Edits to a minibinder against a phage tail protein from Entomomonas moraniae

Target, the phage tail protein: MVAIEGILPYPIKYEGKLFKPPPDTPWIEIKHIPTTTEPLQTVEKLGGILQIDINHPLDTSAPKLLEDADKVKARLRPHVRFEYNGQSFTVRKVDYSQILIKDNYNVIHLSIYYKATINF

Starting minibinder, 93 residues: SAEVEFMRKIFRVMRRNGATDLVKEIVKMYRARGMNDVADAVEAGYKKDSESIFRRLYNAFKKAGMSPYEGVKELLNKLASWLLEQMLKHPNQ

Backbone model:
């Protein structure tokens, strides 16, 4: 499985990091919204939303932005599982926004709903 | 207390995964909020798995006006976010 940084050839802004969006090339933003509901149980199952925003310059055609979104969805489709040192995250659902104009970019928002197991 | 036990579990996962950068970010976050007793206890708890250190962390949360349950939830969410970020960067780990 290829890391998210290898799916598209664009620079990525991670949440909480200093980043200057390029004015004339595409870029990606990643945000994480955990929705932990029962943290004090013996076996923890966590949920959350991984938000991936694909930003294209305004002169970029809609099909090209949609093509990029499809590449990400193909890698992060429902039931895909990621592992790191015995922890796992499983994709439950993927939602797209419509194409939106935000600042100087065409943007599509992918919302990836996931389930995670952390072994304590 | 249940919160102390779970704080210890969270920190064991952090140590097991070598999450030094995450701990530094958490410490910086609490210092920026003026919660220096919490930040000090987080640093100490990453270094050593000691009930007295995690009781200190518990009490530091209370002193800062954050319930220890909310403190556990915040720490767990930080760990989950960090783990997910590692998976996105290194999916074969």
């Amino acid at each position: 499985m290829v890391a998210i940084e290898g799916i598209l050839p664009y620079p990525i802004k991670y949440e909480g990091k200093l980043f200057k969006p390029p004015p004339d090339t595409p870029w990606i933003e990643i945000k994480h919204i955990p929705t932990t509901t029962e943290p004090l149980q013996t076996v923890e199952k966590l949920g959350g939303i991984l938000q991936i925003d694909i930003n294209h310059p305004l002169d970029t055609s809609a099909p090209k932005l949609l093509e990029d979104a499809d590449k990400v969805k193909a890698r992060l489709r429902p039931h895909v599982r990621f592992e790191y040192n015995g922890q796992s995250f499983t994709v439950r659902k993927v939602d797209y926004s419509q194409i939106l104009i935000k600042d100087n970019y065409n943007v599509i928002h992918l919302s990836i709903y996931y389930k995670a197991t952390i072994n304590f | 207390s249940a919160e102390v036990e779970f704080m210890r579990k969270i920190f064991r996962v952090m140590r097991r995964n070598g999450a030094t950068d995450l701990v530094k970010e958490i410490v910086k976050m609490y210092r920026a909020r003026g919660m220096n007793d919490v930040a000090d206890a987080v640093e100490a708890g990453y270094k050593k798995d000691s009930e007295s250190i995690f009781r200190r962390l518990y009490n530091a949360f209370k002193k800062a006006g954050m319930s220890p349950y909310e403190g556990v939830k915040e720490l767990l969410n930080k760990l989950a976010s960090w783990l997910l970020e590692q998976m996105l960067k290194h999916p074969n780990q």

The site spans target strands bearing His32, Leu50, Tyr84, Phe89 and Tyr114, and loops bearing Ile4, Pro39, Leu40, Ile118 and Phe120. Binder helix 5 lies across this largely hydrophobic surface, while helix 1 meets the region around the target's C-terminus. All structures and effects on binding described here are computed, and none has been tested experimentally. Each design edits the best binder so far, called the working design.

(1) Y69T shortens helix 5 residue Tyr69, which rests on target Pro39 and Leu40. Predicted affinity is essentially unchanged, and the edit is not kept. Thr69 makes no lasting target contact, suggesting that the ring's packing contributes little.

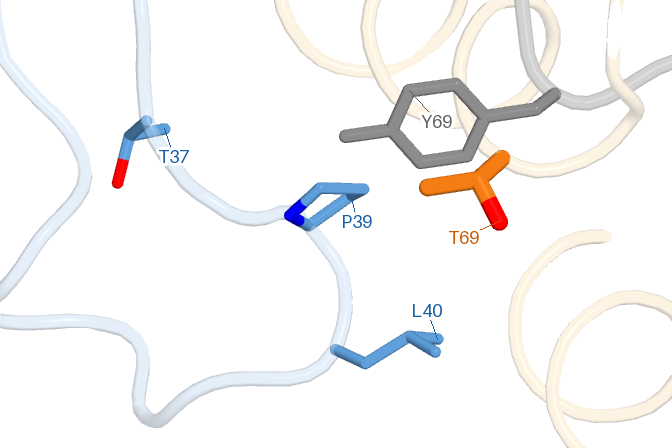
Y69T near target Thr37, Pro39 and Leu40, with the old side chain gray, the new one orange and target residues blue. Only one of the repeated predictions is pictured each time, with dashes for its possible hydrogen bonds; only those that persist from model to model count as bonds in the text.

(2) A80Q lengthens Ala80 in helix 5, which only grazes target His32, Leu46, Phe89 and Ile118. Predicted affinity rises, and this becomes the working design. Gln80 hydrogen-bonds to target Tyr114 and the Gly47 backbone and lies against Phe89 and Ile118. It probably fills spare room while satisfying polar groups. Elsewhere, binder Tyr69 gains a hydrogen bond to the target Thr37 backbone, and binder Leu88 loses its backbone bond to target Ile4.

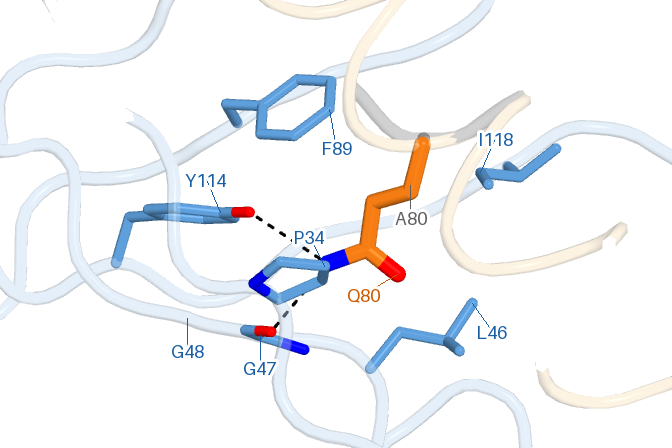
A80Q with target Gly47, Phe89, Tyr114 and Ile118.

(3) R16N/L84R changes Arg16 in helix 1, hydrogen-bonded to the target Asn119 backbone, and Leu84 in helix 5, seated among target His32, Leu50, Phe89 and Tyr114. Predicted affinity falls sharply, and both edits are dropped. The binder can no longer be placed reliably. Burying a charge at position 84 is a plausible cause, although neither edit is tested alone.

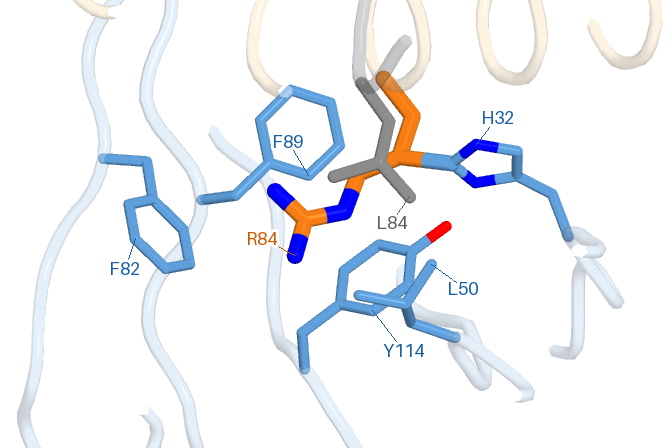
L84R with target His32, Leu50, Phe89 and Tyr114.

(4) N77D/H90S alters Asn77 in helix 5, which touches target Pro34, and loop residue His90, which brushes target Tyr84. The pair increases predicted affinity and is carried forward. Asp77 still touches Pro34, Ser90 brushes target Val2 and Ala3, and binder Gln80 loses its packing against target Phe89. These contacts do not explain the gain.

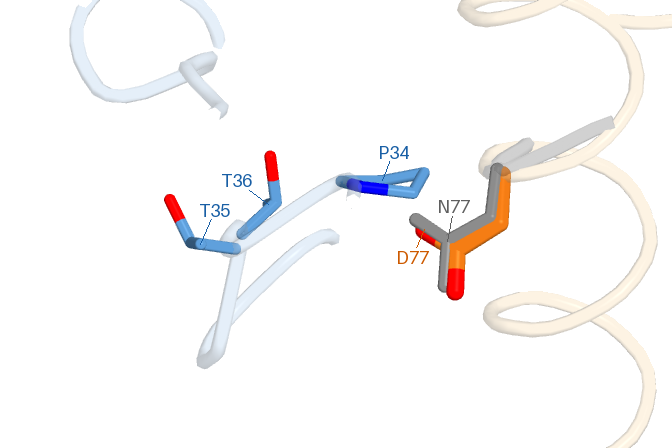
N77D with target Pro34, Thr35 and Thr36.

(5) L83Y/E85S replaces two helix 5 residues: Leu83, against target Tyr84, Gln87 and Ile118, and Glu85, against target Tyr14. A large decrease in predicted affinity follows, and the working design stands. Tyr83 keeps the leucine's partners and adds target Phe89, while Ser85 has no stable contact. In helix 1, Val13 loses target Ile118 and Asn17 loses its hydrogen bond to target Gln87. The bulkier ring may displace that helix, but E85S could also contribute.

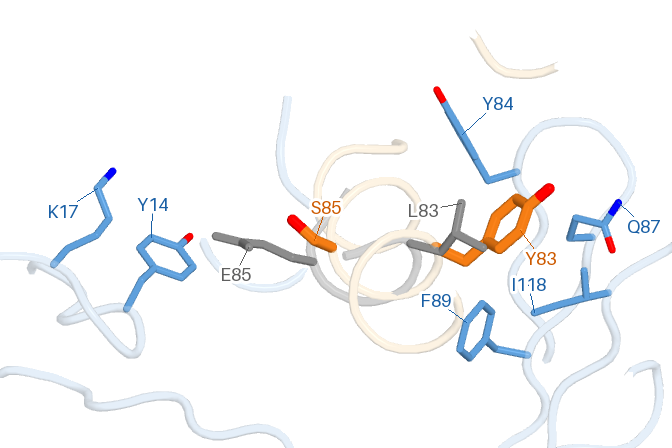
L83Y/E85S with target Tyr14, Tyr84, Gln87, Phe89 and Ile118.

(6) E3D/L88P changes Glu3 in helix 1, touching target Leu40, and Leu88 in helix 5, touching target Ile4, Ile30 and Leu50. Predicted affinity holds about level, and neither edit is adopted. Asp3 retains its contact, whereas Pro88 only skims target Val2, Ala3, Phe82 and Glu83. Binder Lys89 and Pro91 now reach target Arg75 and Val80, respectively, so a rearranged tail may offset the lost leucine packing.

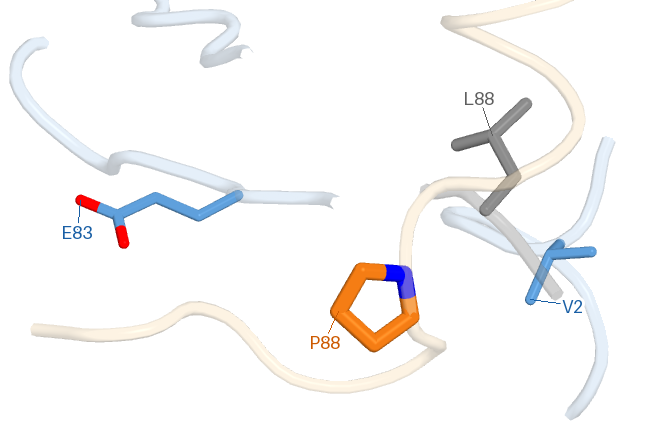
L88P with target Val2 and Glu83, the old binder superimposed on the new pose.

(7) Q80E/L88Q edits binder Gln80, here hydrogen-bonded to target Thr36, Tyr114 and the Gly47 backbone, and binder Leu88, against target Ile4, Ile30 and Leu50. Predicted affinity falls steeply, and the pair is discarded. Glu80 lies against target His32, Phe89 and Tyr114 but keeps only the Tyr114 hydrogen bond; Gln88 bonds to the target Ile4 backbone. Carboxylate cannot donate hydrogen bonds as an amide does and is costly to bury. Since design 6 tolerates losing Leu88, Q80E seems the likelier cause, though it is not isolated.

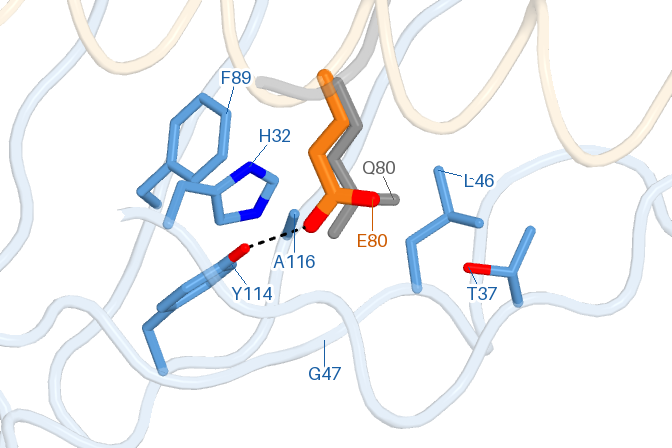
Q80E with target His32, Gly47, Phe89 and Tyr114.

(8) K73F/K89E replaces two helix 5 lysines. Lys73 bonds to the target Thr36 backbone and touches Pro39; Lys89 touches target Glu5 and Tyr14, near the like charge of target Lys17. Predicted affinity decreases, so both lysines stay. Phe73 rests on Thr36 and Pro39 without the hydrogen bond, and Glu89 keeps Tyr14 and forms a salt bridge with Lys17. The new charge pair may not repay the lost interactions, but the two effects cannot be separated.

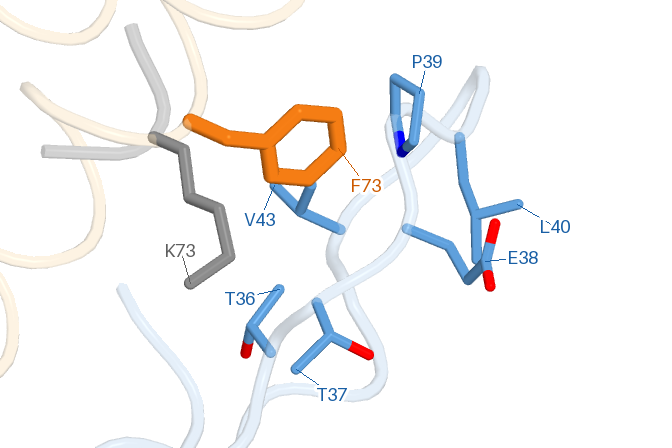
K73F with target Thr36, Thr37, Glu38 and Pro39.

(9) L83E acts alone on binder Leu83, which contacts target Tyr84, Gln87 and Ile118. Predicted affinity decreases greatly, and leucine is retained. Glu83 touches only target Gln87 and Phe89. Binder Asn17 loses its bond to Gln87, and binder Leu76 loses target Phe120. A charge probably suits this hydrophobic patch poorly and unsettles neighboring contacts.

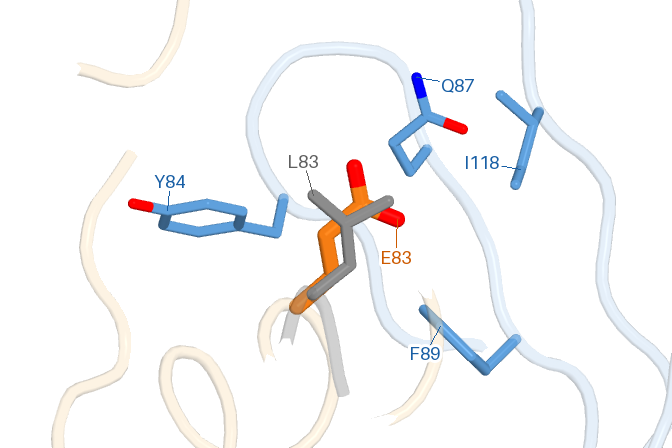
L83E with target Tyr84, Gln87, Phe89 and Ile118.

(10) M87T/L88R changes adjacent helix 5 residues: Met87, on target Glu83, Tyr84, Ser88 and Phe89, and Leu88, on target Ile4, Ile30 and Leu50. The fall in predicted affinity is large, and neither edit is kept. No dependable bound arrangement emerges. Making two neighboring hydrophobic residues polar may release this end of the helix.

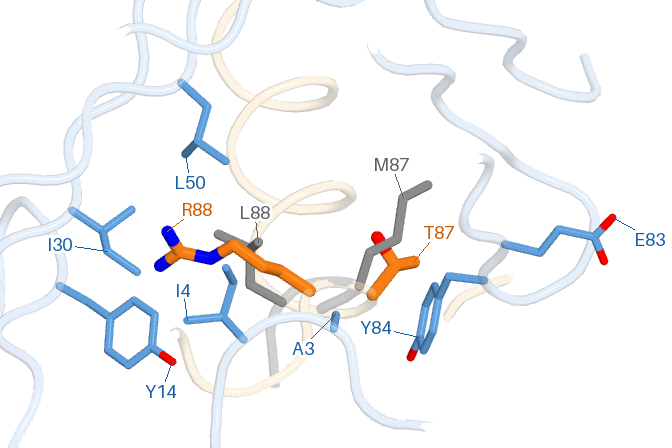
M87T/L88R superimposed on the earlier pose, with target Ile4, Ile30, Leu50, Glu83 and Tyr84.

(11) D77T/M87K alters binder Asp77, beside target Pro34, and binder Met87, on target Glu83, Tyr84, Ser88 and Phe89. Predicted affinity falls far below that of the working design, which stands. Thr77 keeps its contact. Lys87 meets target Phe82, Glu83 and Tyr84 but not Phe89, and binder Asn17 loses its bond to target Gln87. Placing a charge among aromatic rings is the more plausible cause, although D77T may share in it.

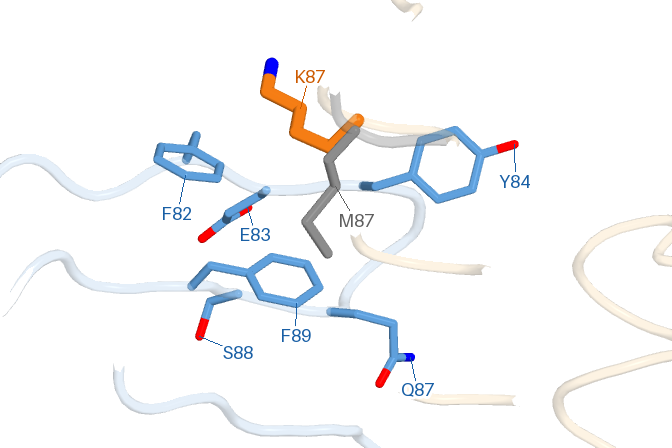
M87K with target Phe82, Glu83, Tyr84 and Phe89.

(12) Y69R/L83K replaces binder Tyr69, which touches target Pro39 and Leu40 and bonds to the Thr37 backbone, and binder Leu83, on target Tyr84, Gln87 and Ile118. The pair sharply decreases predicted affinity and is dropped. Arg69 forms a salt bridge with target Glu38, Lys83 touches only Gln87, and binder Asn17 again loses its bond to that residue. Designs 1 and 9 point to lost hydrophobic packing at position 83 as the likelier reason.

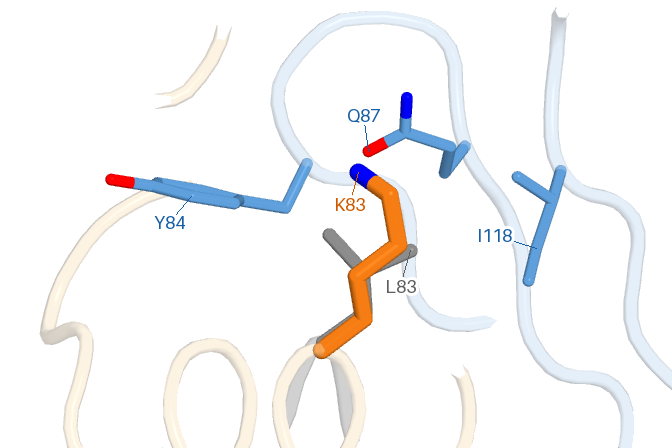
L83K with target Tyr84, Gln87 and Ile118.

(13) F6M/G18N changes Phe6 in helix 1, against target Pro39, Leu40 and Phe120, and loop residue Gly18, which has no persistent target contact. Predicted affinity increases, and both edits enter the working design. Met6 keeps Leu40 and Phe120, while Asn18 gains no steady partner. A more adaptable side chain or an effect on the binder's loop could be responsible; the contacts leave the question open.

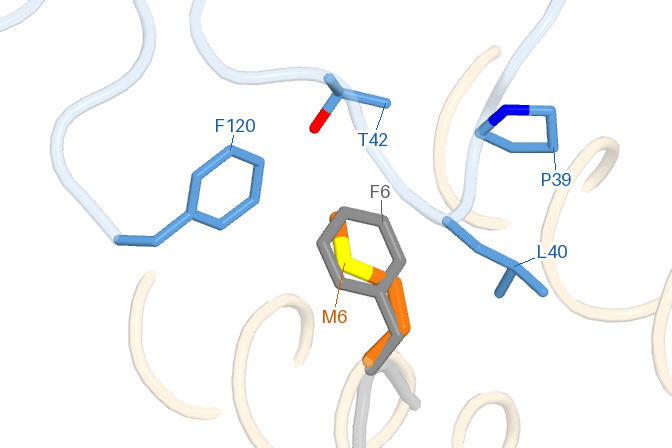
F6M with target Pro39, Leu40, Thr42 and Phe120.

(14) L76P replaces Leu76, which sits within helix 5 against target Pro39 and Phe120. Predicted affinity falls greatly, and the edit is rejected. The model yields no reliable placement of the binder. Proline lacks the backbone NH needed for helical hydrogen bonding and probably distorts the helix here, whereas position 88 lies near its more forgiving end.

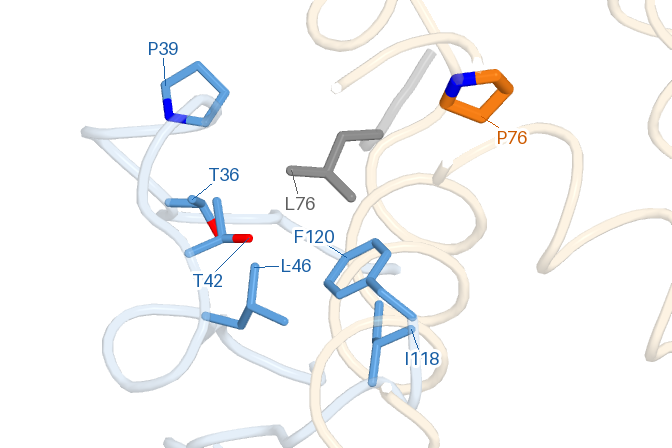
L76P superimposed on the earlier pose, with target Pro39, Leu46, Ile118 and Phe120.

(15) E85Q neutralizes binder Glu85, which lies against target Tyr14. Predicted affinity decreases, and glutamate stays. Gln85 keeps that contact, but binder Leu88 loses a backbone hydrogen bond that it makes to target Glu5 in the working design. That loss, or weaker attraction to nearby target Lys17, may account for the result.

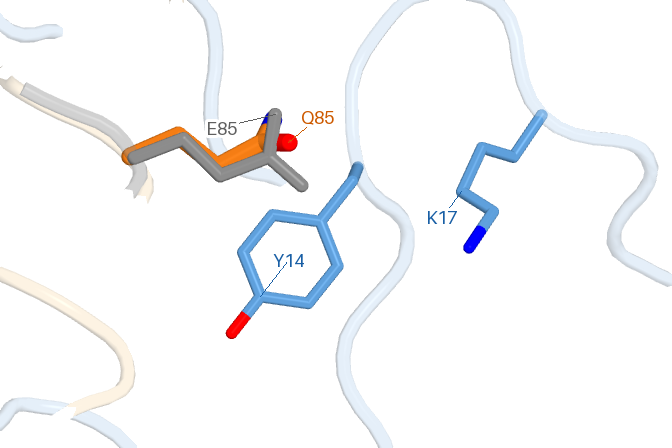
E85Q with target Tyr14 and Lys17.

(16) L83T/P91M changes binder Leu83, now against target Tyr84, Gln87, Phe89 and Ile118, and binder loop residue Pro91, which grazes target Met1, Val2 and Ala3. Predicted affinity falls steeply, and neither edit is carried forward. Thr83 reaches only Gln87 and Phe89, and Met91 brushes target Ala3 and Phe82. Binder Asn17 loses its bond to target Gln87, and binder Leu88 its backbone bonds to target Ile4 and Glu5. Threonine is probably too short and polar for the patch, though P91M is not tested separately.

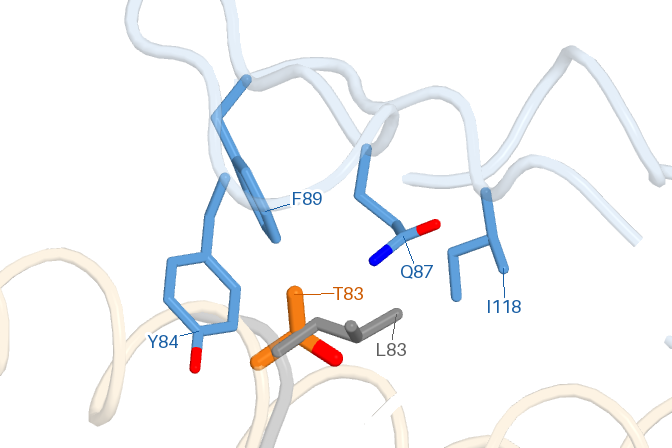
L83T with target Tyr84, Gln87, Phe89 and Ile118.

The best binder overall is design 13, carrying F6M/G18N/N77D/A80Q/H90S. Its predicted affinity is far above that of the start, and its interface is modeled with confidence.

Final sequence: SAEVEMMRKIFRVMRRNNATDLVKEIVKMYRARGMNDVADAVEAGYKKDSESIFRRLYNAFKKAGMSPYEGVKELLDKLQSWLLEQMLKSPNQ

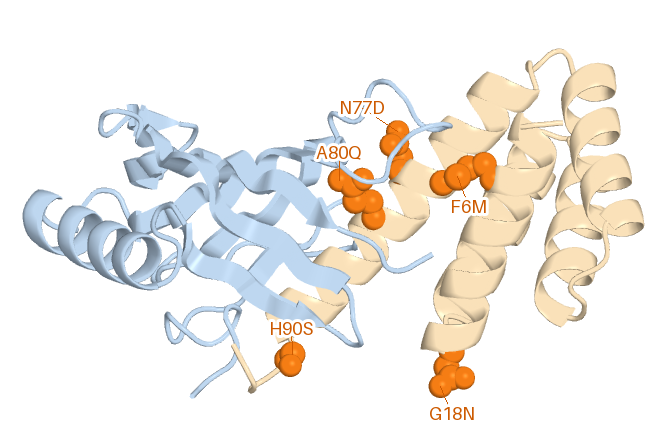
The final complex, with the target pale blue, the binder pale orange and side chains that differ from the start as orange spheres.

The predictions favor an unbroken helix 5 that presents hydrophobic Leu76, Leu83, Leu84 and Met87 to the target, with a neutral amide, Gln80, reaching target Thr36, Gly47 and Tyr114. Binder position 83 appears to need both the size and the nonpolar character of leucine: every design with a bulkier, shorter or charged replacement loses much predicted affinity, along with the bond from binder Asn17 to target Gln87. The evidence for binder Leu84 and Met87 comes only from paired edits. Glutamate is preferred to glutamine at binder position 85, N77D/H90S and F6M/G18N are favored as pairs, and positions 69 and 88 can tolerate some change. The predictions argue against proline in the middle of helix 5, against charges at binder positions 80, 83, 84 and 87, and against relying on a peripheral salt bridge to make up for lost packing or hydrogen bonds.